# Fitting a nanobody to a winged helix-turn-helix regulator

Target, a winged helix-turn-helix transcriptional regulator from Myxococcota (perhaps one domain of it): MSDAKRQRAAADIAALLDTPLLRALAEPARLEVLKVLLVHGRGDVASIAEHLPQDRSVVSRHLQTLEDAGVVRSTREGRHRLYEIEGDFLVERFDFLAARMRQLSSICCPPVTDTKKKRA

Binder, the starting nanobody: QVQLQESGGGLVQAGGSLRLSCAASEHDFDAYAGGWFRQAPGKEREFVAAISPKGSVTYYADSVKGRFTISRDNAKRTQYLQMSSLKPEDTAVYYCAANLIGGNITREENYDYWGQGTQVTVSS

The two are predicted to dock like this:
């Protein structure tokens, strides 16, 4: 595999990893919001915030970021906007990332030279 | 670079059906989520339907649920919008769009590639 081909593949996977999805999941406080949805199921901002130390406005901003990234979806039921995890969509996204990483792994790594094998 | 071409638009009477097709030039089509959007005269473009890259998840605007079906055939690099029980309110230019992994696929700002649009006219 030529070095140019590996460089192109690396640039492609790096751009793929710098995505709204991964950025949305990189914040610990935002992951606490996701935990509430995993444990308690779908809910509105008020019911989610009851389980968290953050106030409703902070929770609402986290939910918006998660929704913009496709991690959660919201639907209106009466006067409430209910959020839930986009589980099947997330599985597809992570399957795609794993497949691209597997493709990169198959072309990425030149063999280690024999002269340094035991010290590495 | 993805190039998208819609087909299947036309004039149809209320209650009728149409199937829109969107062919893509990119051989890596299964990396792209697909979407359909529409714009009626004097209105802003609105979301109609979206489908995940493998086709396992679909989304619909409330106004079309139960009447429209989005699907895709990745071997043919084509996505489809089957429209049934058409109403005059469905009259619009319909746009095919593609998203390379990123964000909520019901949001038009997350779509990188767009077709030129196809006119659908539903007569009363």
């Amino acid at each position: 595999m030529s070095d140019a081909k590996r460089q192109r593949a690396a640039a492609d996977i790096a751009a793929l990893l710098d995505t709204p999805l991964l950025r949305a999941l990189a914040e610990p406080a935002r992951l606490e919001v996701l935990k509430v949805l995993l444990v308690h199921g779908r809910g509105d901002v008020a019911s989610i915030a009851e389980h968290l130390p953050q106030d409703r406005s902070v929770v609402s901003r986290h939910l918006q970021t998660l929704e913009d990234a496709g991690v959660v979806r919201s639907t209106r039921e009466g006067r409430h906007r209910l959020y839930e995890i986009e589980g099947d969509f997330l599985v597809e996204r992570f399957d795609f990332l794993a497949a691209r990483m597997r493709q990169l792994s198959s072309i990425c790594c030149p063999p280690v030279t024999d002269t340094k094998k035991k010290r590495a | 670079q993805v190039q998208l071409q819609e087909s299947g638009g036309g004039l149809v009477q209320a209650g009728g059906s149409l199937r829109l097709s969107c062919a893509a030039s990119e051989h890596d089509f299964d990396a792209y989520a697909g979407g359909w959007f529409r714009q009626a005269p004097g209105k802003e473009r609105e979301f109609v339907a979206a489908i995940s890259p493998k086709g396992s998840v679909t989304y619909y605007a409330d106004s079309v649920k139960g009447r429209f079906t989005i699907s895709r055939d990745n071997a043919k690099r084509t996505q489809y919008l089957q429209m049934s029980s058409l109403k005059p309110e469905d009259t619009a230019v319909y746009y095919c769009a593609a998203n390379l992994i990123g964000g909520n696929i019901t949001r038009e700002e997350n779509y990188d590639y767009w077709g030129q649009g196809t006119q659908v006219t539903v007569s009363s």

Residues are numbered sequentially along each chain as shown.

## The site

The target offers a mostly helical surface with two characters. One is greasy, built around Phe89 and Phe96. The other is acidic, with Glu67, Asp68, Asp88, Glu92 and Asp95. Arg93 and Arg100 add some positive charge, and loop residues such as Thr19 and Glu86 lie at the site too.

In the starting model, the binder's CDR1 places Ala31 on Phe96. Its CDR2 gathers around Glu92, with Lys54 also pairing with Asp95. Its CDR3 sets Ile105 on Phe89, while Asn104 and Arg107 hold Glu67 and Asp68.

Everything below, structures and binding outcomes alike, is a computer prediction; nothing has been measured in a laboratory. Each round changes the running best, the top-ranked design so far.

## CDR2 and CDR3 along the helices

Problem, round 1: What's the verdict on P53K in CDR2 with G102F and R107H in CDR3?

Solution: Unfavourable, with weaker predicted binding, so the starting design remains the running best. Pro53 grazes the target's Glu92, Gly102 grazes Pro20 and Arg93, and Arg107 forms salt bridges with Glu67 and Asp68. The model of the variant is too uncertain to show what replaces these contacts. Histidine carries less positive charge than arginine, which may weaken the hold on the two acids, but the three changes can't be separated.

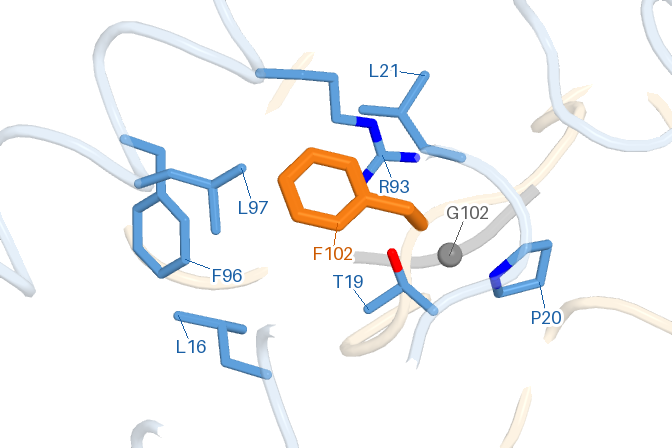
G102F, laid onto the earlier design's pose, with the old residue in gray, the new side chain in orange and target residues including Pro20, Arg93 and Phe96 in blue. Throughout, dashed lines are the polar contacts of just the one model drawn; a bond that most other predictions lack is treated as absent in the text.

Problem, round 2: Is predicted binding to the target diminished in the variant with A31P in CDR1, K54L in CDR2 and I101H in CDR3?

Solution: No; it is enhanced, and this variant becomes the running best. Pro31 still packs against the target's Phe96, as Ala31 did. Leu54 gives up lysine's salt bridge with Asp95 but now reaches Phe96, and its backbone keeps the hydrogen bond to Glu92. His101 trades Ile101's packing on Arg93 and Phe96 for light touches on Thr19 and Pro20. A greasy leucine plausibly suits Phe96 better than a charged lysine, though the gain belongs to the trio.

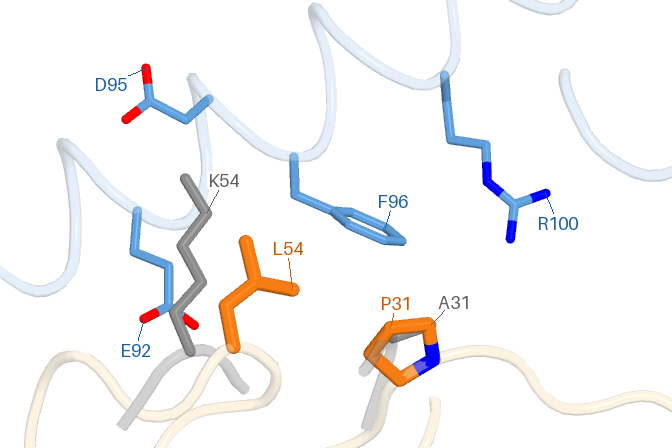
K54L and A31P beside the target's Glu92, Asp95, Phe96 and Arg100.

Problem, round 3: I hope you don't mind my asking, but do G55N and Y59H in CDR2, with G103S in CDR3, reduce how well the binder is predicted to hold onto the target?

Solution: Yes, the predicted hold is greatly reduced, and the running best stands. Tyr59 packs on the target's Glu86 and hydrogen-bonds to it. Gly55 skims Glu92, and Gly103 lies lightly against Pro20, Asp68, Ala69, Gly70 and Phe89. No trustworthy arrangement emerges for the new residues. Glycine has no side chain, so adding one at either position may cause crowding; which change does the most harm is unknown.

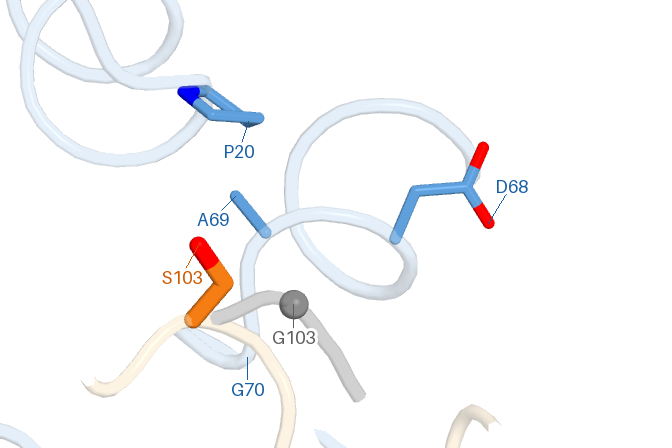
G103S beside the target's Pro20, Asp68, Ala69 and Gly70.

## CDR1 and CDR2 around Phe96

Problem, round 4: Is it true, as my colleague thinks, that the variant with P31R in CDR1, V57L in CDR2 and R107I in CDR3 is predicted to bind the target more poorly than the running best? I would value your opinion.

Solution: Yes, your colleague is probably right: predicted binding is weaker, and the running best is kept. Pro31 packs on the target's Phe96, Val57 on Asp88, and Arg107 on Glu67, with salt bridges to Glu67 and Asp68. The new contacts can't be read with confidence. Isoleucine has no charge to offer two acids, a likely part of the loss, but nothing here isolates it.

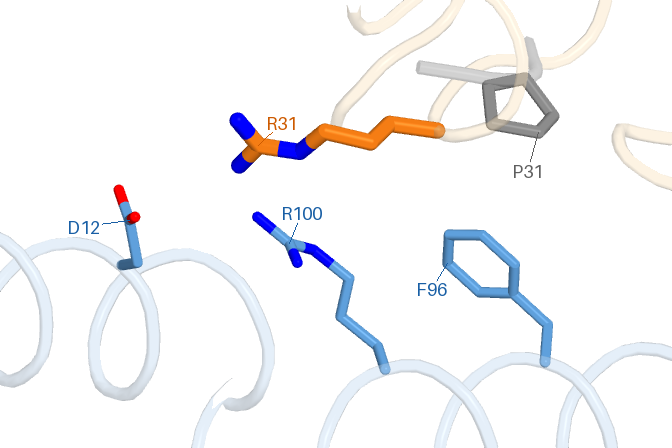
P31R beside the target's Asp12, Phe96 and Arg100.

Problem, round 5: Rate L54N, S56Y and V57Y, all in CDR2, as a modification to the binder's predicted binding.

Solution: Harmful, most likely, and by a wide margin; the running best is unchanged. Leu54 packs on the target's Glu92 and Phe96, Ser56 hydrogen-bonds to Glu92 through both backbone and side chain, and Val57 packs on Asp88. The replacements have no reliable modelled placement. Two large tyrosines side by side may be too bulky for this stretch, though polar Asn54 could share the blame.

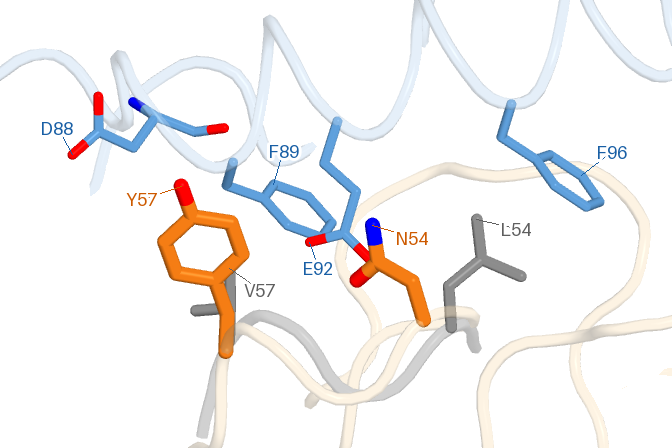
V57Y and L54N beside the target's Asp88, Phe89, Glu92 and Phe96.

Problem, round 6: What's the verdict on P53V, a single change in CDR2?

Solution: Favourable: predicted binding improves, and Val53 joins the running best. Pro53 only brushes the target's Glu92 and Arg93. Val53 packs on Phe96, and its backbone forms a hydrogen bond to Glu92. Greasy valine suits an aromatic neighbour, which probably helps. As the only change, it can take the credit for the predicted gain.

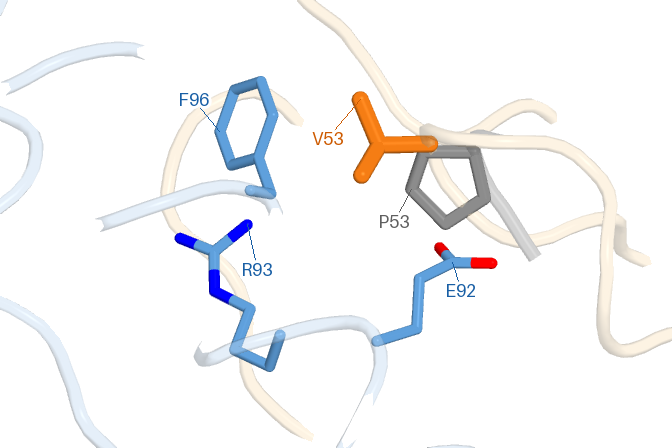
P53V beside the target's Glu92, Arg93 and Phe96.

## Glu92, Phe89 and the tip of CDR3

Problem, round 7: Is predicted binding to the target diminished in the S56K variant, changed in CDR2?

Solution: No, it is undiminished, but neither is it better, so Ser56 stays in the running best. Serine hydrogen-bonds to the target's Glu92 through both its backbone and its side chain. Lysine keeps only the backbone bond. Its positive charge near an acid may make up for the lost one, although no salt bridge appears in the model.

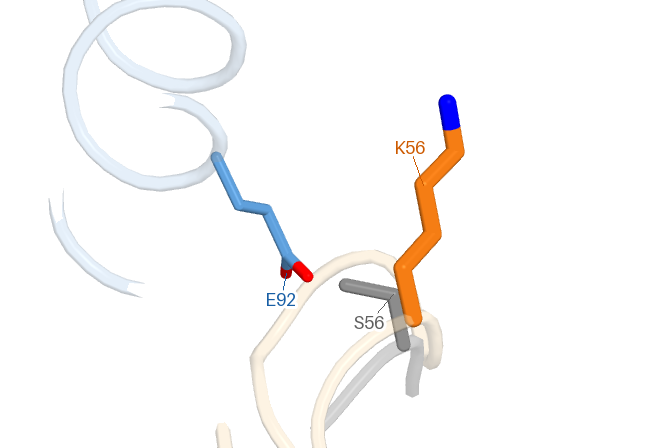
S56K beside the target's Glu92.

Problem, round 8: I hope you don't mind my asking, but does I105L in CDR3 reduce how well the binder is predicted to hold onto the target?

Solution: No, the predicted hold is about the same, and Ile105 is retained. Both residues pack on the target's Phe89, as expected of two greasy side chains of similar size. Elsewhere, the binder's Tyr59 loses its hydrogen bond to Glu86, with no visible cost to the ranking.

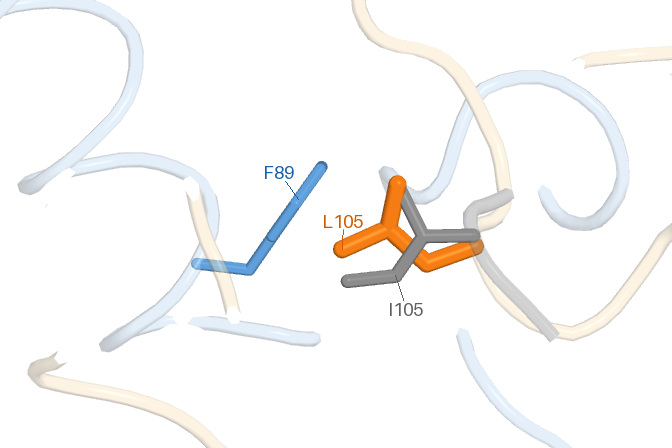
I105L beside the target's Phe89.

Problem, round 9: Is it true, as my colleague thinks, that the L100F variant, changed in CDR3, is predicted to bind the target more poorly than the running best? I would value your opinion.

Solution: No, predicted binding is comparable, and the running best keeps Leu100. Neither leucine nor phenylalanine makes a steady contact with the target here, which probably explains the indifference. The binder's Phe29 does lose its packing on the target's Arg100, but that doesn't noticeably move the result.

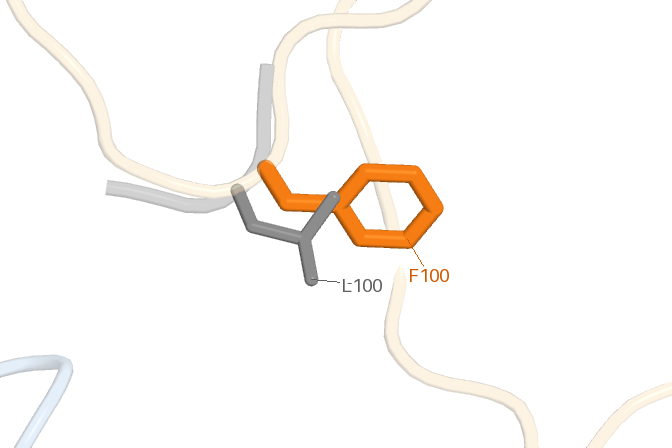
L100F, a CDR3 position with no target residue close enough to be drawn.

Problem, round 10: Rate P31F in CDR1, V53P in CDR2 and H101I in CDR3 as a modification to the binder's predicted binding.

Solution: Harmful, most likely, and severely so; the running best is untouched. Pro31 and Val53 both pack on the target's Phe96, and Val53's backbone also hydrogen-bonds to Glu92. His101 lightly touches Ala15, Thr19, Pro20 and Arg93. The variant's own contacts can't be trusted. V53P undoes the change that helped in round 6, so it probably contributes, but the size of the drop suggests it isn't acting alone.

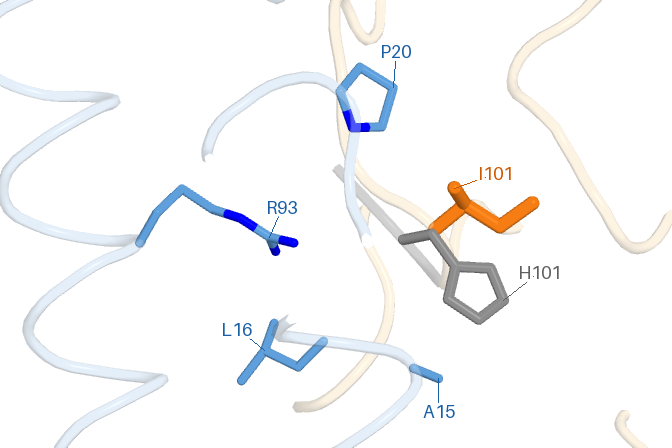
H101I beside the target's Ala15, Leu16, Pro20 and Arg93.

## The acidic patch

Problem, round 11: What's the verdict on L54R in CDR2?

Solution: Unfavourable, with weaker predicted binding, so Leu54 remains. Arg54 gains a salt bridge with the target's Asp95 and keeps its backbone hydrogen bond to Glu92, but it loses leucine's packing on Phe96. The greasy contact seems to be worth more here than the added charge pair. Phe29 also loses its packing on Arg100, as it did in round 9 without a visible penalty.

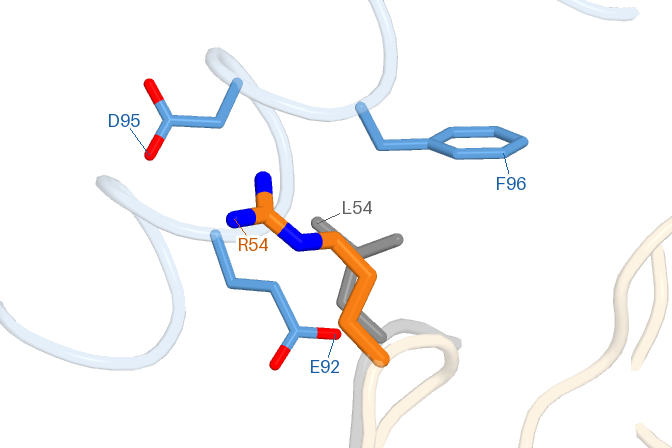
L54R beside the target's Glu92, Asp95 and Phe96.

Problem, round 12: Is predicted binding to the target diminished in the N104K variant, changed in CDR3?

Solution: Yes, diminished, and the running best keeps Asn104. The asparagine side chain hydrogen-bonds to the backbone of the target's Glu67 and packs on Asp68. Lysine packs on Glu67 and forms a salt bridge with it instead, while the backbone-to-backbone bond with Asp68 survives. A new charge pair apparently doesn't repay the loss of the smaller polar side chain's contacts.

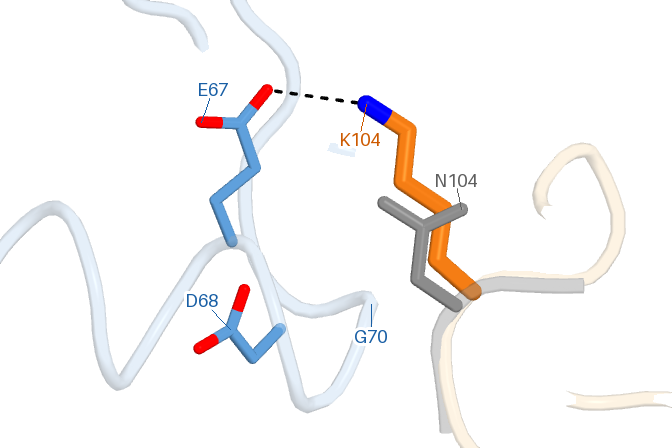
N104K beside the target's Glu67, Asp68 and Gly70.

Problem, round 13: I hope you don't mind my asking, but does E109R, near the end of CDR3, reduce how well the binder is predicted to hold onto the target?

Solution: No, the predicted hold becomes firmer, and Arg109 enters the running best. Glu109 has no steady contact with the target. Arg109 forms a salt bridge with Asp68. Replacing a negative charge with a positive one beside an acidic patch is a likely reason. Phe29's packing on Arg100 is missing here as well, yet the ranking rises.

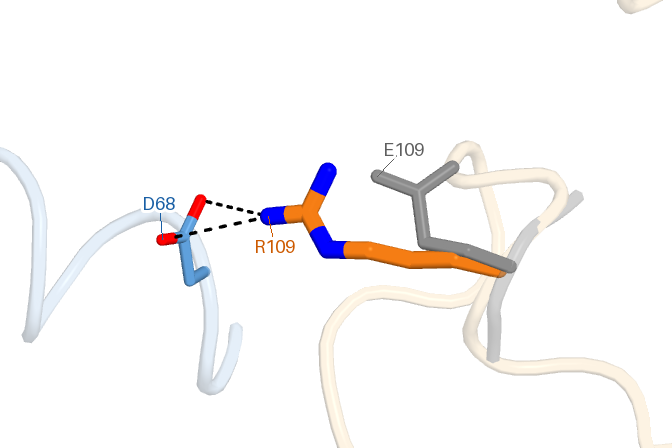
E109R beside the target's Asp68.

Problem, round 14: Is it true, as my colleague thinks, that the R109H variant is predicted to bind the target more poorly than the running best? I would value your opinion.

Solution: No, it is predicted to bind more strongly, and His109 replaces Arg109 in the running best. The salt bridge with the target's Asp68 becomes a hydrogen bond, and the binder's Arg107 now also packs on Glu67. The contacts alone don't settle why this is better. Perhaps the smaller, less charged histidine is an easier neighbour for Arg107.

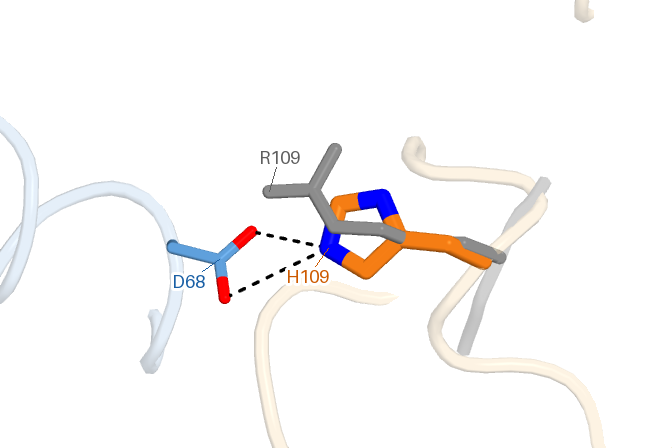
R109H beside the target's Asp68.

## CDR2 and CDR3 revisited

Problem, round 15: Rate S56K in CDR2, with L100F and H109R in CDR3, as a modification to the binder's predicted binding.

Solution: Harmful, most likely, so the running best stands. Lys56 packs on the target's Glu92 and bonds to it through its backbone, replacing serine's hydrogen bond. Phe100, like Leu100, has no steady contact. Arg109 restores the salt bridge with Asp68, while Arg107 loses its packing on Glu67. S56K and L100F were each neutral alone in an earlier background, so reversing the gain at position 109 is the likeliest cause.

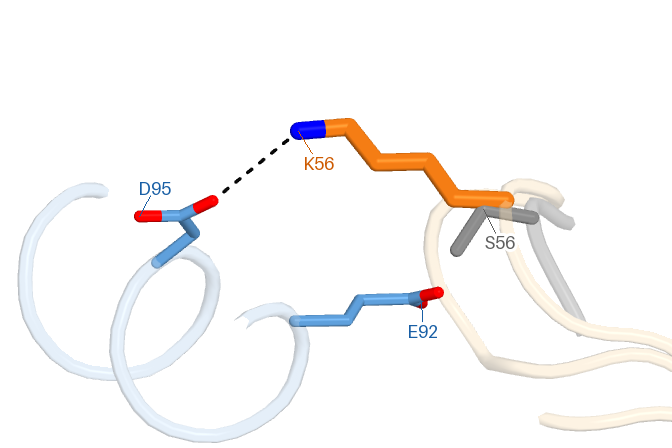
S56K beside the target's Glu92 and Asp95.

Problem, round 16: What's the verdict on I105P in CDR3?

Solution: Unfavourable, with weaker predicted binding; Ile105 stays. Proline still packs on the target's Phe89, but contacts in CDR2 fall away: Ser52 leaves Phe89, and Tyr59 loses both its packing on Glu86 and its hydrogen bond there. Proline is smaller and more rigid than isoleucine, so it may support this area less well.

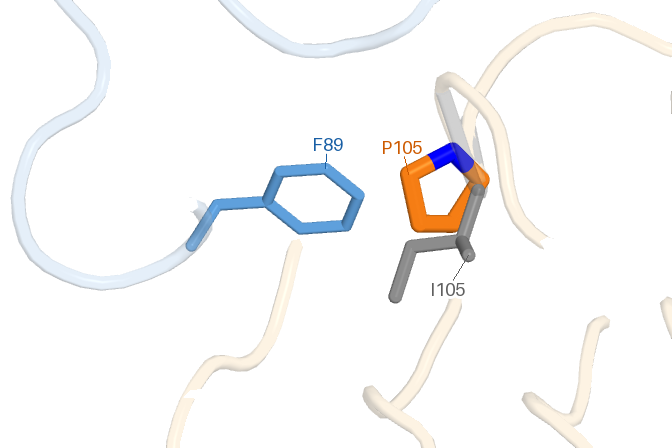
I105P beside the target's Phe89.

Problem, round 17: Is predicted binding to the target diminished in the H101I variant, changed in CDR3?

Solution: Yes, diminished, and His101 is kept. The histidine's backbone hydrogen-bonds to the target's Thr19. Isoleucine makes only light contact with Thr19, Pro20 and Arg93. A polar residue may suit this mixed edge better than a purely greasy one.

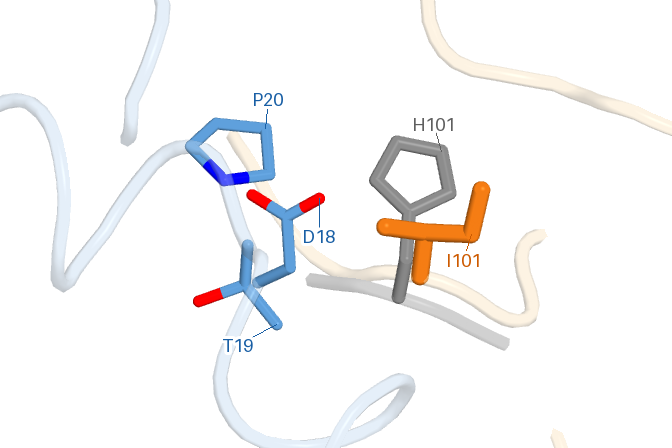
H101I beside the target's Asp18, Thr19 and Pro20.

## The final design

The rounds end with the design from round 14 as the overall best. It differs from the start by A31P, P53V, K54L, I101H and E109H. It is predicted to bind far better than the start, with moderate confidence in the modelled interface.

Final binder: QVQLQESGGGLVQAGGSLRLSCAASEHDFDPYAGGWFRQAPGKEREFVAAISVLGSVTYYADSVKGRFTISRDNAKRTQYLQMSSLKPEDTAVYYCAANLHGGNITREHNYDYWGQGTQVTVSS

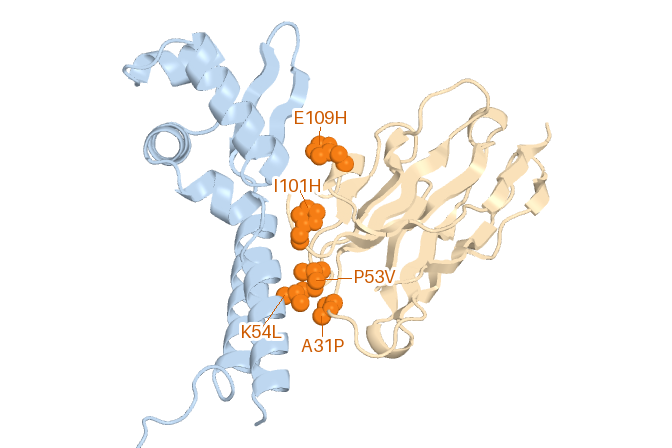
The whole final complex, with the target in pale blue, the binder in pale orange and the side chains that differ from the start as orange spheres.

## What this target wants from a binder

The predictions favor greasy side chains around the target's Phe96. Valine beats proline at position 53, and leucine beats arginine at 54. Proline at 31 also packs there, but its own contribution was never isolated.

Around Glu92, they favor a close-lying CDR2 that bonds through its backbone and small polar residues such as Ser52 and Ser56. Lysine at 56 is tolerated. Tyrosines at 56 and 57 appeared only in a group that fared badly, so they are a risk rather than a proven fault.

Phe89 wants a greasy partner at 105: isoleucine and leucine are equally good, and proline is worse. At Thr19, histidine at 101 is favored over isoleucine.

Glu67 and Asp68 call for polar or positive partners, but more charge isn't always better. Asparagine beats lysine at 104, and at 109 histidine beats arginine, which beats glutamate. Arg107 is best kept, since both groups that replaced it did worse, though neither isolates it. Gly55, Tyr59 and Gly103 deserve the same caution.

Position 100 matters little. The main things to avoid are trading a good greasy contact for a salt bridge, leaving a negative charge facing Asp68, and putting proline at 53 or 105.